Editing a nanobody against a molybdopterin synthase sulfur carrier subunit

The target was the molybdopterin synthase sulfur carrier subunit from Hoyosella rhizosphaerae.

Target sequence: MRLVDDVTVTVRFFAAACRAAGAAEELVTVSEGTLLGELVDSLSVRSDELSRVLSRCQFLVDEEAVSNHDVVLRPGCTVDALPPFAGG

Starting nanobody, numbered sequentially rather than by an antibody scheme: QVQLVESGGGLVQAGGSLRLSCAASGYFDGVDFLGWFRQAPGKEREGVAAMMISVDLPLYADSVKGRFTISRDKGKNTVYLQMDSLKPEDTATYYCAAIKLGPGYWEPLHWGQGTQVTVSS

Structure prediction before any mutation:
């Protein structure tokens, strides 16, 4: 068994992602070293609707666009889920 | 207040290209995106593409992804919509918009006058 510090991140859900998540913003606790993709996967298990929307989202981490989901989430970072624009 | 002026619309054959421009001026309080909506006769206005001002991140409607490219000239505060591989179903009035991103919605705050794009088959 290995001990890892918990990390708290803020997830902001916009537009269709907010509707699917049922919240505009959440504090989420993850293990130290968690990747963005792992966070997205964990959120996706909540419902089929949220899974579908998140699979089509682009993400920001601390207001920077990310090119892939291999970004390590830093303590206190903000993750923004931005769905396709036509979801208006 | 933001003022938005579109240009670049016209008539083009299917498979052709057009480039729309939107010059934005004024005060950008509360605006997260500059982008494009379109409206065909008898249809609701729908989102096409938007540029997130703070990070220059483009977002696209699924129907135009891969065919349209939004870009921005920071120095001129202008956004462009390069439209390639145009189809008759792209025929619409295209509106530039200043958009606030809110929980659960895209809120257009200001609109341009619109520019007509007609794609003949």
């Amino acid at each position: 068994m290995r001990l890892v510090d918990d990390v708290t991140v803020t997830v902001r859900f916009f537009a269709a992602a907010c509707r699917a998540a049922g919240a505009a913003e959440e504090l989420v606790t993850v293990s130290e070293g968690t990747l963005l993709g792992e966070l997205v996967d964990s959120l996706s298990v909540r419902s089929d609707e949220l899974s579908r929307v998140l699979s089509r989202c682009q993400f920001l981490v601390d207001e920077e666009a990310v090119s892939n989901h291999d970004v390590v989430l830093r303590p206190g970072c903000t993750v923004d889920a931005l769905p396709p624009f036509a979801g208006g | 207040q933001v003022q938005l002026v579109e240009s670049g619309g016209g008539l083009v054959q299917a498979g052709g290209s057009l480039r729309l421009s939107c010059a934005a001026s004024g005060y950008f309080d509360g605006v997260d995106f500059l982008g494009w909506f379109r409206q065909a006769p008898g249809k609701e206005r729908e989102g096409v593409a938007a540029m997130m001002i703070s990070v220059d991140l483009p977002l696209y409607a699924d129907s135009v992804k891969g065919r349209f490219t939004i870009s921005r000239d920071k120095g001129k505060n202008t956004v462009y919509l390069q439209m390639d591989s145009l189809k008759p179903e792209d025929t619409a009035t295209y509106y530039c918009a200043a958009i606030k991103l809110g929980p659960g919605y895209w809120e257009p705050l200001h609109w341009g006058q619109g520019t007509q794009v007609t794609v003949s088959s």

All structures and binding effects here were predicted by a model, and experiments might show something different.

The first mutant combined Gly102Thr and Trp106Phe in the binder's CDR3 loop, and computed binding went up. Trp106 had rested against the target's Ala15, Pro83 and Phe85, while the smaller phenylalanine met Ala15, Phe85 and Ala86. Gly102 had only grazed target Ala15, and threonine lay just as lightly against Phe14 and Ala15. The smaller ring may have fitted this nonpolar patch better, or replacing a flexible glycine may have steadied the loop, but neither edit was tested alone. Both entered the parent sequence, the best design so far, on which each new mutant was built.

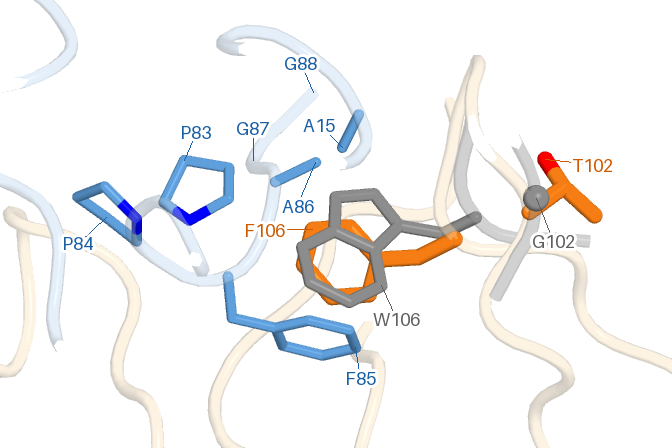
Trp106Phe and Gly102Thr near target Ala15 and Pro83 through Gly88, with old side chains in gray, new ones in orange and target residues in blue. Only one of the repeated predictions is pictured each time, with dashes for its possible hydrogen bonds; the text follows the consensus of the predictions, so the two can differ.

Thr102Ser, in CDR3, left computed binding about the same. Serine brushed the target's Phe14 and Ala15 as threonine had, and elsewhere binder Leu59 gained contact with target Phe85. Serine is threonine without a methyl group, so that methyl appeared to matter little. The parent sequence kept Thr102.

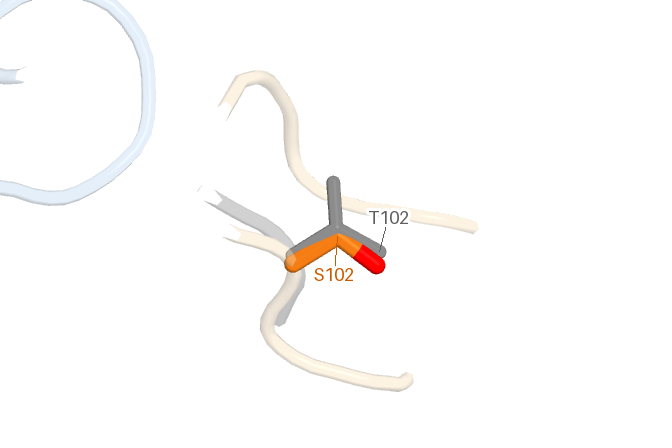
Thr102Ser, with no target residue close enough to be drawn.

Val55Thr in CDR2 together with Pro103Asp in CDR3 was predicted to weaken binding greatly. Pro103 had formed a backbone-to-backbone hydrogen bond with target Ala15 and leaned on target Ala24. Aspartate stayed against Ala24 but lost the bond. Val55 had skimmed the target's Leu60 and Glu63, whereas threonine reached only Glu63, and binder Leu59 also came away from target Gln58. Proline's ring restricts the backbone, so removing it may have loosened the loop, although the edit at 55 could have shared the blame. Neither edit was kept.

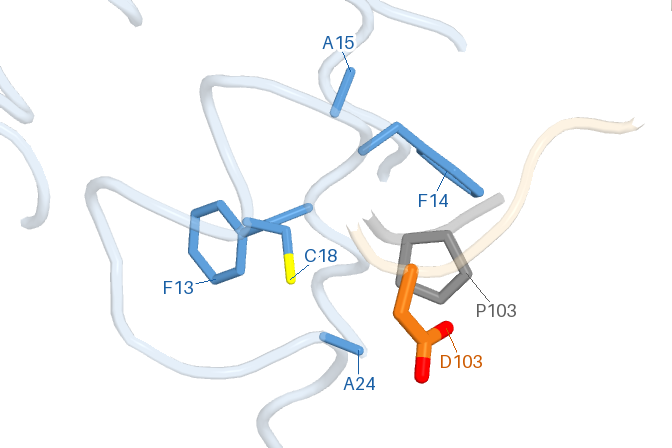
Pro103Asp with target Phe13, Phe14, Ala15, Cys18 and Ala24.

With Tyr105Glu, in CDR3, the modelled interaction got stronger. Both residues made only glancing contact with target Ala15, so the contacts did not explain the gain. Attraction between the negative glutamate and the target's nearby Arg19 was one possibility, though no salt bridge appeared. Glu105 joined the parent sequence.

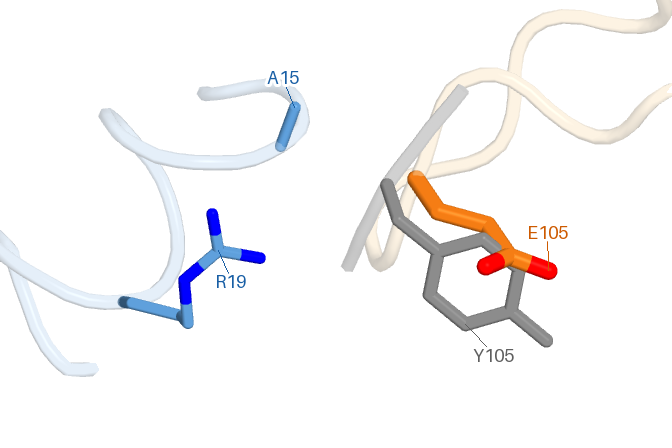
Tyr105Glu with target Ala15 and Arg19.

The CDR3 edit Ile99Trp was predicted to be harmful. Tryptophan lay against target Phe85, as isoleucine had, but contacts shifted around it. The backbone hydrogen bonds from binder Pro103 to target Ala15 and from binder Gly104 to target Arg19 disappeared, as did the contact of binder Leu59 with target Gln58. Instead, binder Leu101 met target Glu63, and Pro103 met target Arg12 and Phe14. The bulky ring probably forced a new fit, whose added contacts did not repay the lost bonds. Ile99 stayed.

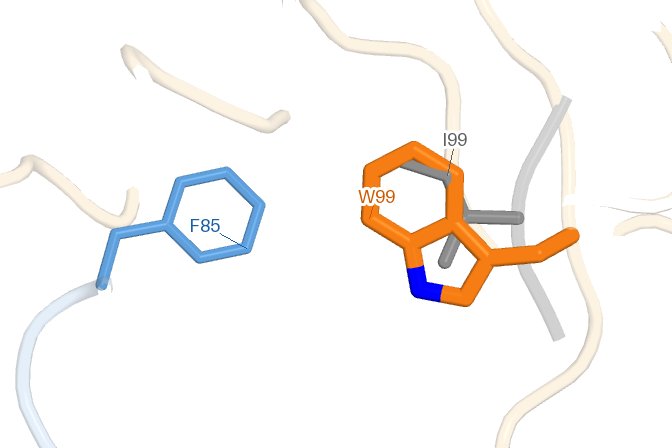
Ile99Trp beside target Phe85, with the old binder laid onto the new pose.

Pairing Leu59Ile in CDR2 with Thr102Phe in CDR3 sent computed binding sharply down. Leu59 had sat against target Gln58, while isoleucine sat against target Phe85. Phe102 kept a faint contact with target Phe14 but none with Ala15, and binder Phe106 lost a contact with target Pro83 that it had made in the parent sequence. Isoleucine branches closer to the backbone than leucine and may have fitted poorly, or the loop may have had trouble housing a large ring at 102. The two effects could not be separated, and both edits were dropped.

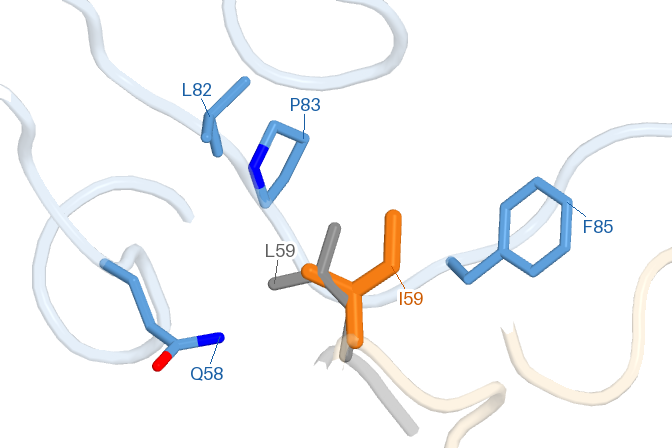
Leu59Ile with target Gln58, Leu82, Pro83 and Phe85.

Asp29Gly, in CDR1, was predicted to be harmless but brought no gain. Neither residue had a lasting contact with the target, which was probably why losing the charge mattered so little. The parent sequence was unchanged.

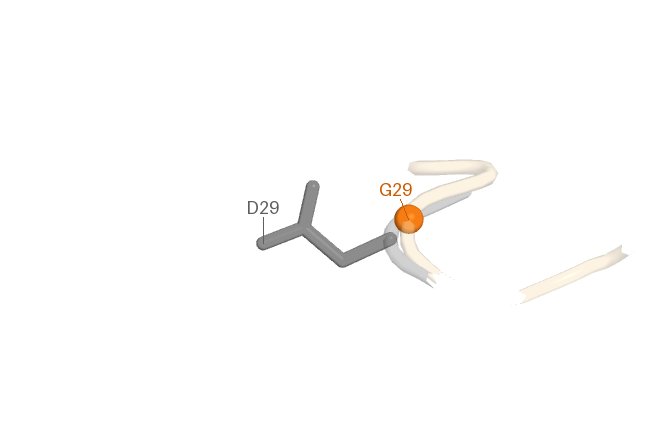
Asp29Gly, with no target residue near enough to show.

Gly104Leu, in CDR3, was predicted to strengthen binding. The backbone at this position hydrogen-bonded to target Arg19 both before and after, so no new contact accounted for the result. Glycine allows many backbone shapes, and a residue with a side chain may have held the loop closer to its bound shape, lowering the cost of ordering it. Leu104 was carried forward.

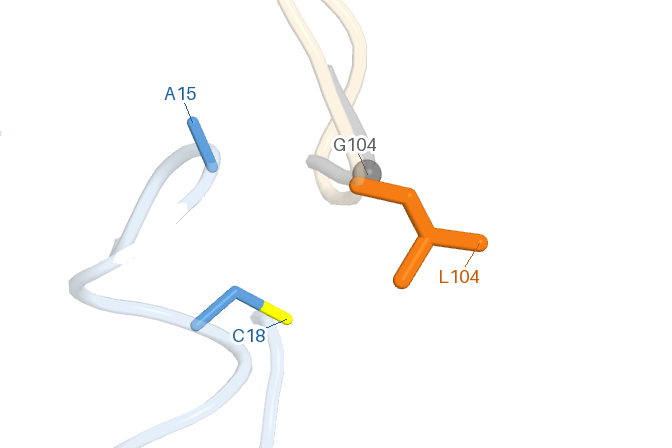
Gly104Leu with target Ala15 and Cys18.

The modelled interaction got weaker with Pro103Trp, also in CDR3. Tryptophan preserved the backbone bond to target Ala15 and the contact with Ala24, and it reached target Phe14 as well. Binder Thr102 even gained its own backbone bond to Ala15. The contacts alone therefore gave no reason for the loss, which suggested that proline's rigidity or compact shape was worth more than extra touching surface. Pro103 was retained.

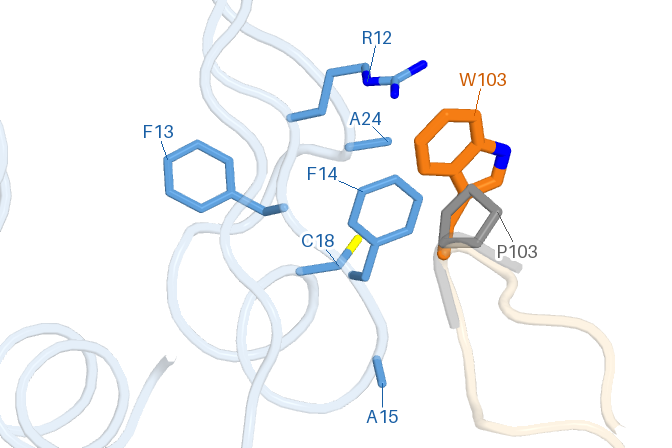
Pro103Trp with target Arg12 through Ala15, Cys18 and Ala24.

Phe28Met, in CDR1, made no clear difference to computed binding. Neither the aromatic ring nor the flexible methionine engaged the target steadily, and the edit was not kept.

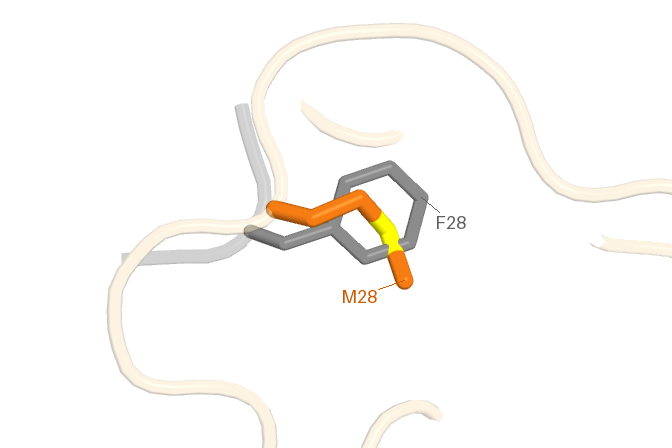
Phe28Met, with no target residue within drawing range.

After Met52Leu in CDR2, the modelled interaction was about as strong as before. Both side chains pressed against target Leu60. They are nonpolar and similar in size, so either seemed able to cover that spot. The parent sequence kept Met52.

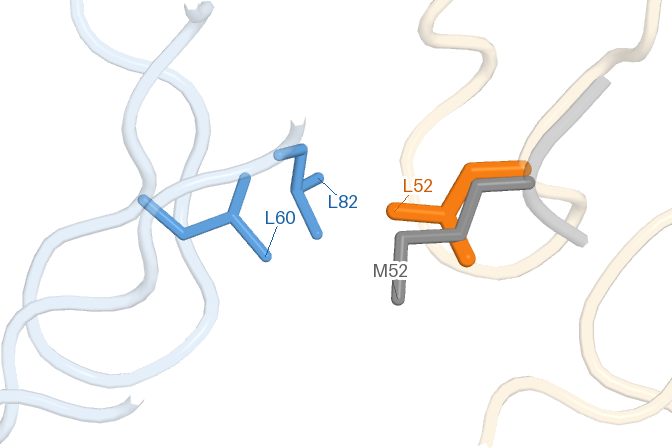
Met52Leu with target Leu60 and Leu82.

Lys100Arg, in CDR3, was predicted to be neutral. It preserved the positive charge, and neither side chain held a steady contact with the target, even though the binder's neighbouring Ile99 and Leu101 belonged to the interface. Lys100 remained.

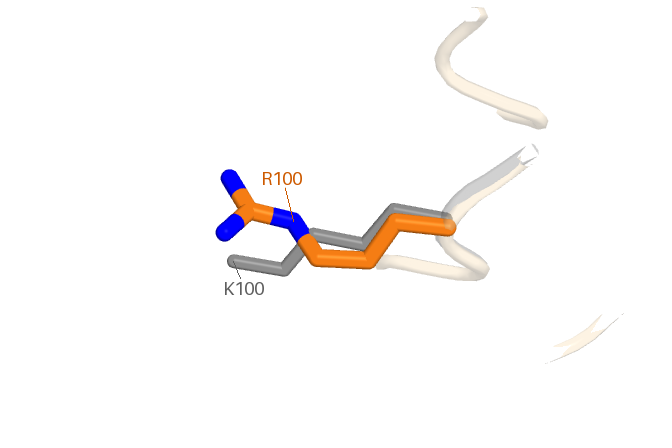
Lys100Arg, with no target residue close enough to appear.

Computed binding went down with Leu57Gln in CDR2. Leucine had lain against target Gln58, whereas glutamine only grazed the target's Gln58 and Ala65. The hydrogen bond from the backbone of binder Pro58 to Gln58 was also lost. Leucine may have held Gln58 in place for that bond, since even a polar side chain has carbon atoms that a nonpolar neighbour can support. The edit was discarded.

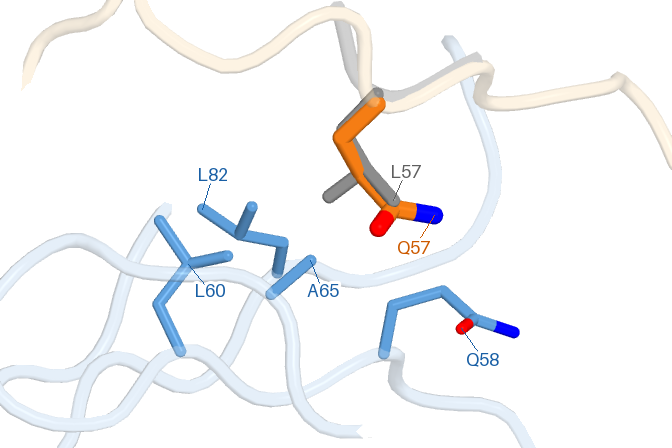
Leu57Gln with target Gln58, Leu60, Ala65 and Leu82.

Asp29Gly came up again, now in a parent sequence carrying Leu104, and computed binding held level. This CDR1 position still made no steady target contact with either residue, and Asp29 stayed.

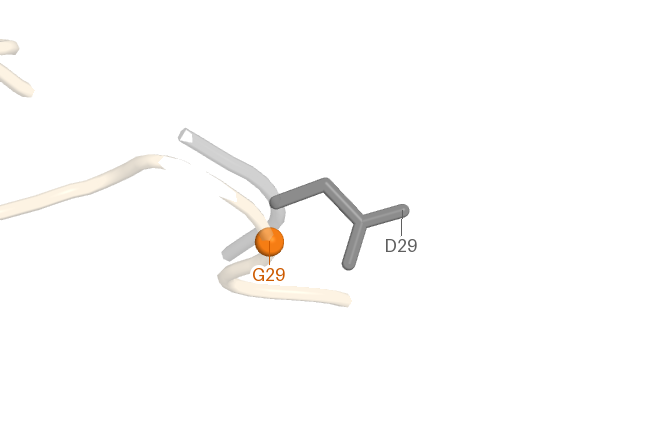
Asp29Gly in the later parent sequence, with no target residue near enough to be drawn.

Leu104Phe, in CDR3, was predicted to be neither helpful nor harmful. The backbone hydrogen bond to target Arg19 persisted, and the ring added no contact. This fitted the idea that leaving glycine behind mattered more than the exact shape of the side chain. The parent sequence kept Leu104.

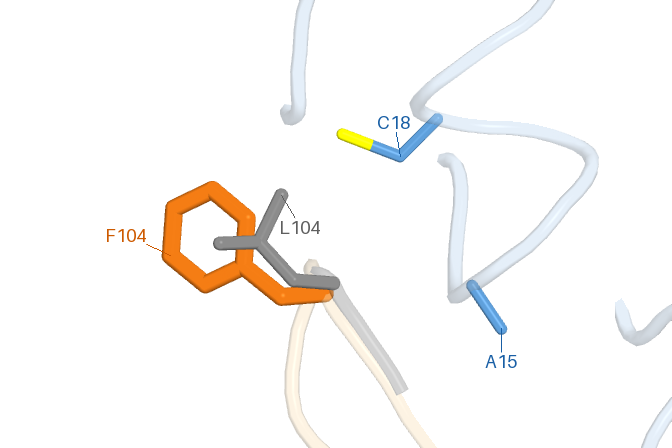
Leu104Phe with target Ala15 and Cys18.

With Leu101Met and Pro103Leu together in CDR3, the modelled interaction got much weaker. Methionine kept the contact with target Phe14 and added target Leu82. Leucine at 103 kept proline's backbone bond to target Ala15 and its contact with Ala24, and added Phe14. These contacts did not explain the drop. Losing proline was a plausible cause, given Pro103Trp, but Leu101Met was never tested alone. Both edits were rejected.

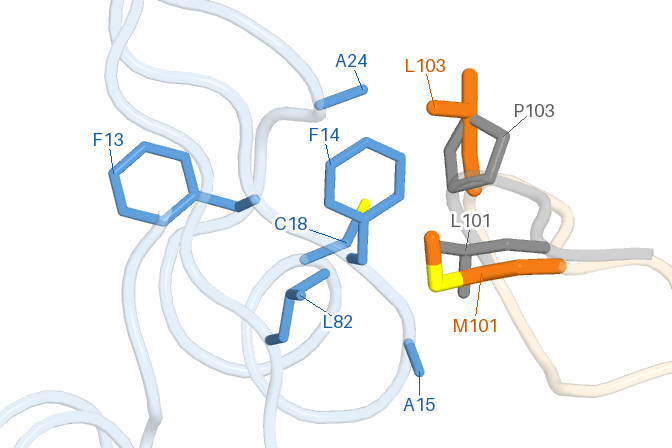
Pro103Leu and Leu101Met with target Phe13 through Ala15, Cys18, Ala24 and Leu82.

The CDR3 pair Leu101Val and Leu104Phe left computed binding essentially where it was. The shorter valine still reached target Phe14, and Phe104 kept the backbone bond to target Arg19. Binder Thr102 gained a backbone bond to target Ala15, and binder Pro103 met target Cys18, without evident benefit. Because Leu104Phe alone had been neutral, valine appeared to be tolerated at 101. Neither edit was adopted.

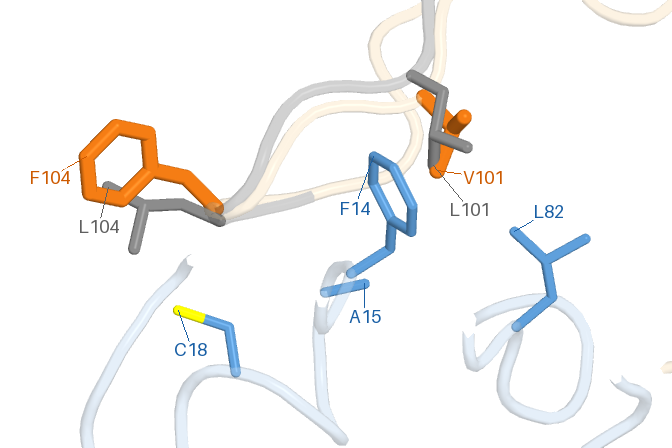
Leu104Phe and Leu101Val with target Phe14, Ala15, Cys18 and Leu82.

The best design overall carried Gly102Thr, Gly104Leu, Tyr105Glu and Trp106Phe, all in CDR3. Its computed binding was far stronger than that of the starting nanobody, and its interface was predicted with confidence.

Final sequence: QVQLVESGGGLVQAGGSLRLSCAASGYFDGVDFLGWFRQAPGKEREGVAAMMISVDLPLYADSVKGRFTISRDKGKNTVYLQMDSLKPEDTATYYCAAIKLTPLEFEPLHWGQGTQVTVSS

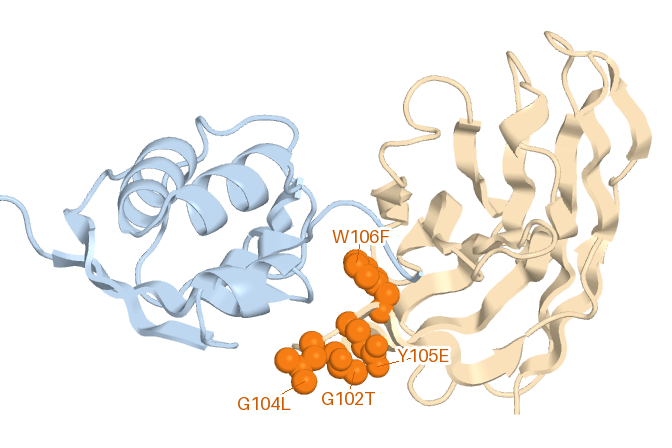
The whole final complex, with the target in pale blue, the binder in pale orange and the side chains that differ from the start as orange spheres.

Taken together, the predictions favored a binder that surrounded the target's Phe85 with nonpolar side chains, here Phe37, Ala50, Leu59, Ile99 and Phe106. Binder Phe106 also covered target Ala15 and Pro83, and binder Leu59 reached target Gln58 and Leu82. Polar links accompanied this cluster: the backbones of binder Pro58, Tyr60, Pro103 and Leu104 hydrogen-bonded to target Gln58, Phe85, Ala15 and Arg19, respectively, and binder Asp62 formed a salt bridge with target Arg56. Binder positions 37, 50, 58, 60 and 62 were never edited, so their roles rested on the modelled structure alone.

At the edited binder positions, the predictions favored leucine over glutamine at 57, isoleucine over tryptophan at 99, proline at 103, leucine or phenylalanine over glycine at 104, and glutamate over tyrosine at 105. They also favored phenylalanine at 106 combined with a small threonine or serine at 102. Methionine or leucine served at 52 against target Leu60, and leucine or valine at 101 against target Phe14, while the edits at 28, 29 and 100 made little difference. The changes to avoid were replacing Pro103, adding bulk at 99, making 57 polar, and combining Leu59Ile with Thr102Phe. Larger side chains that added contacts often came with weaker predicted binding, which suggested that this target rewarded a well-shaped CDR3 more than extra contact.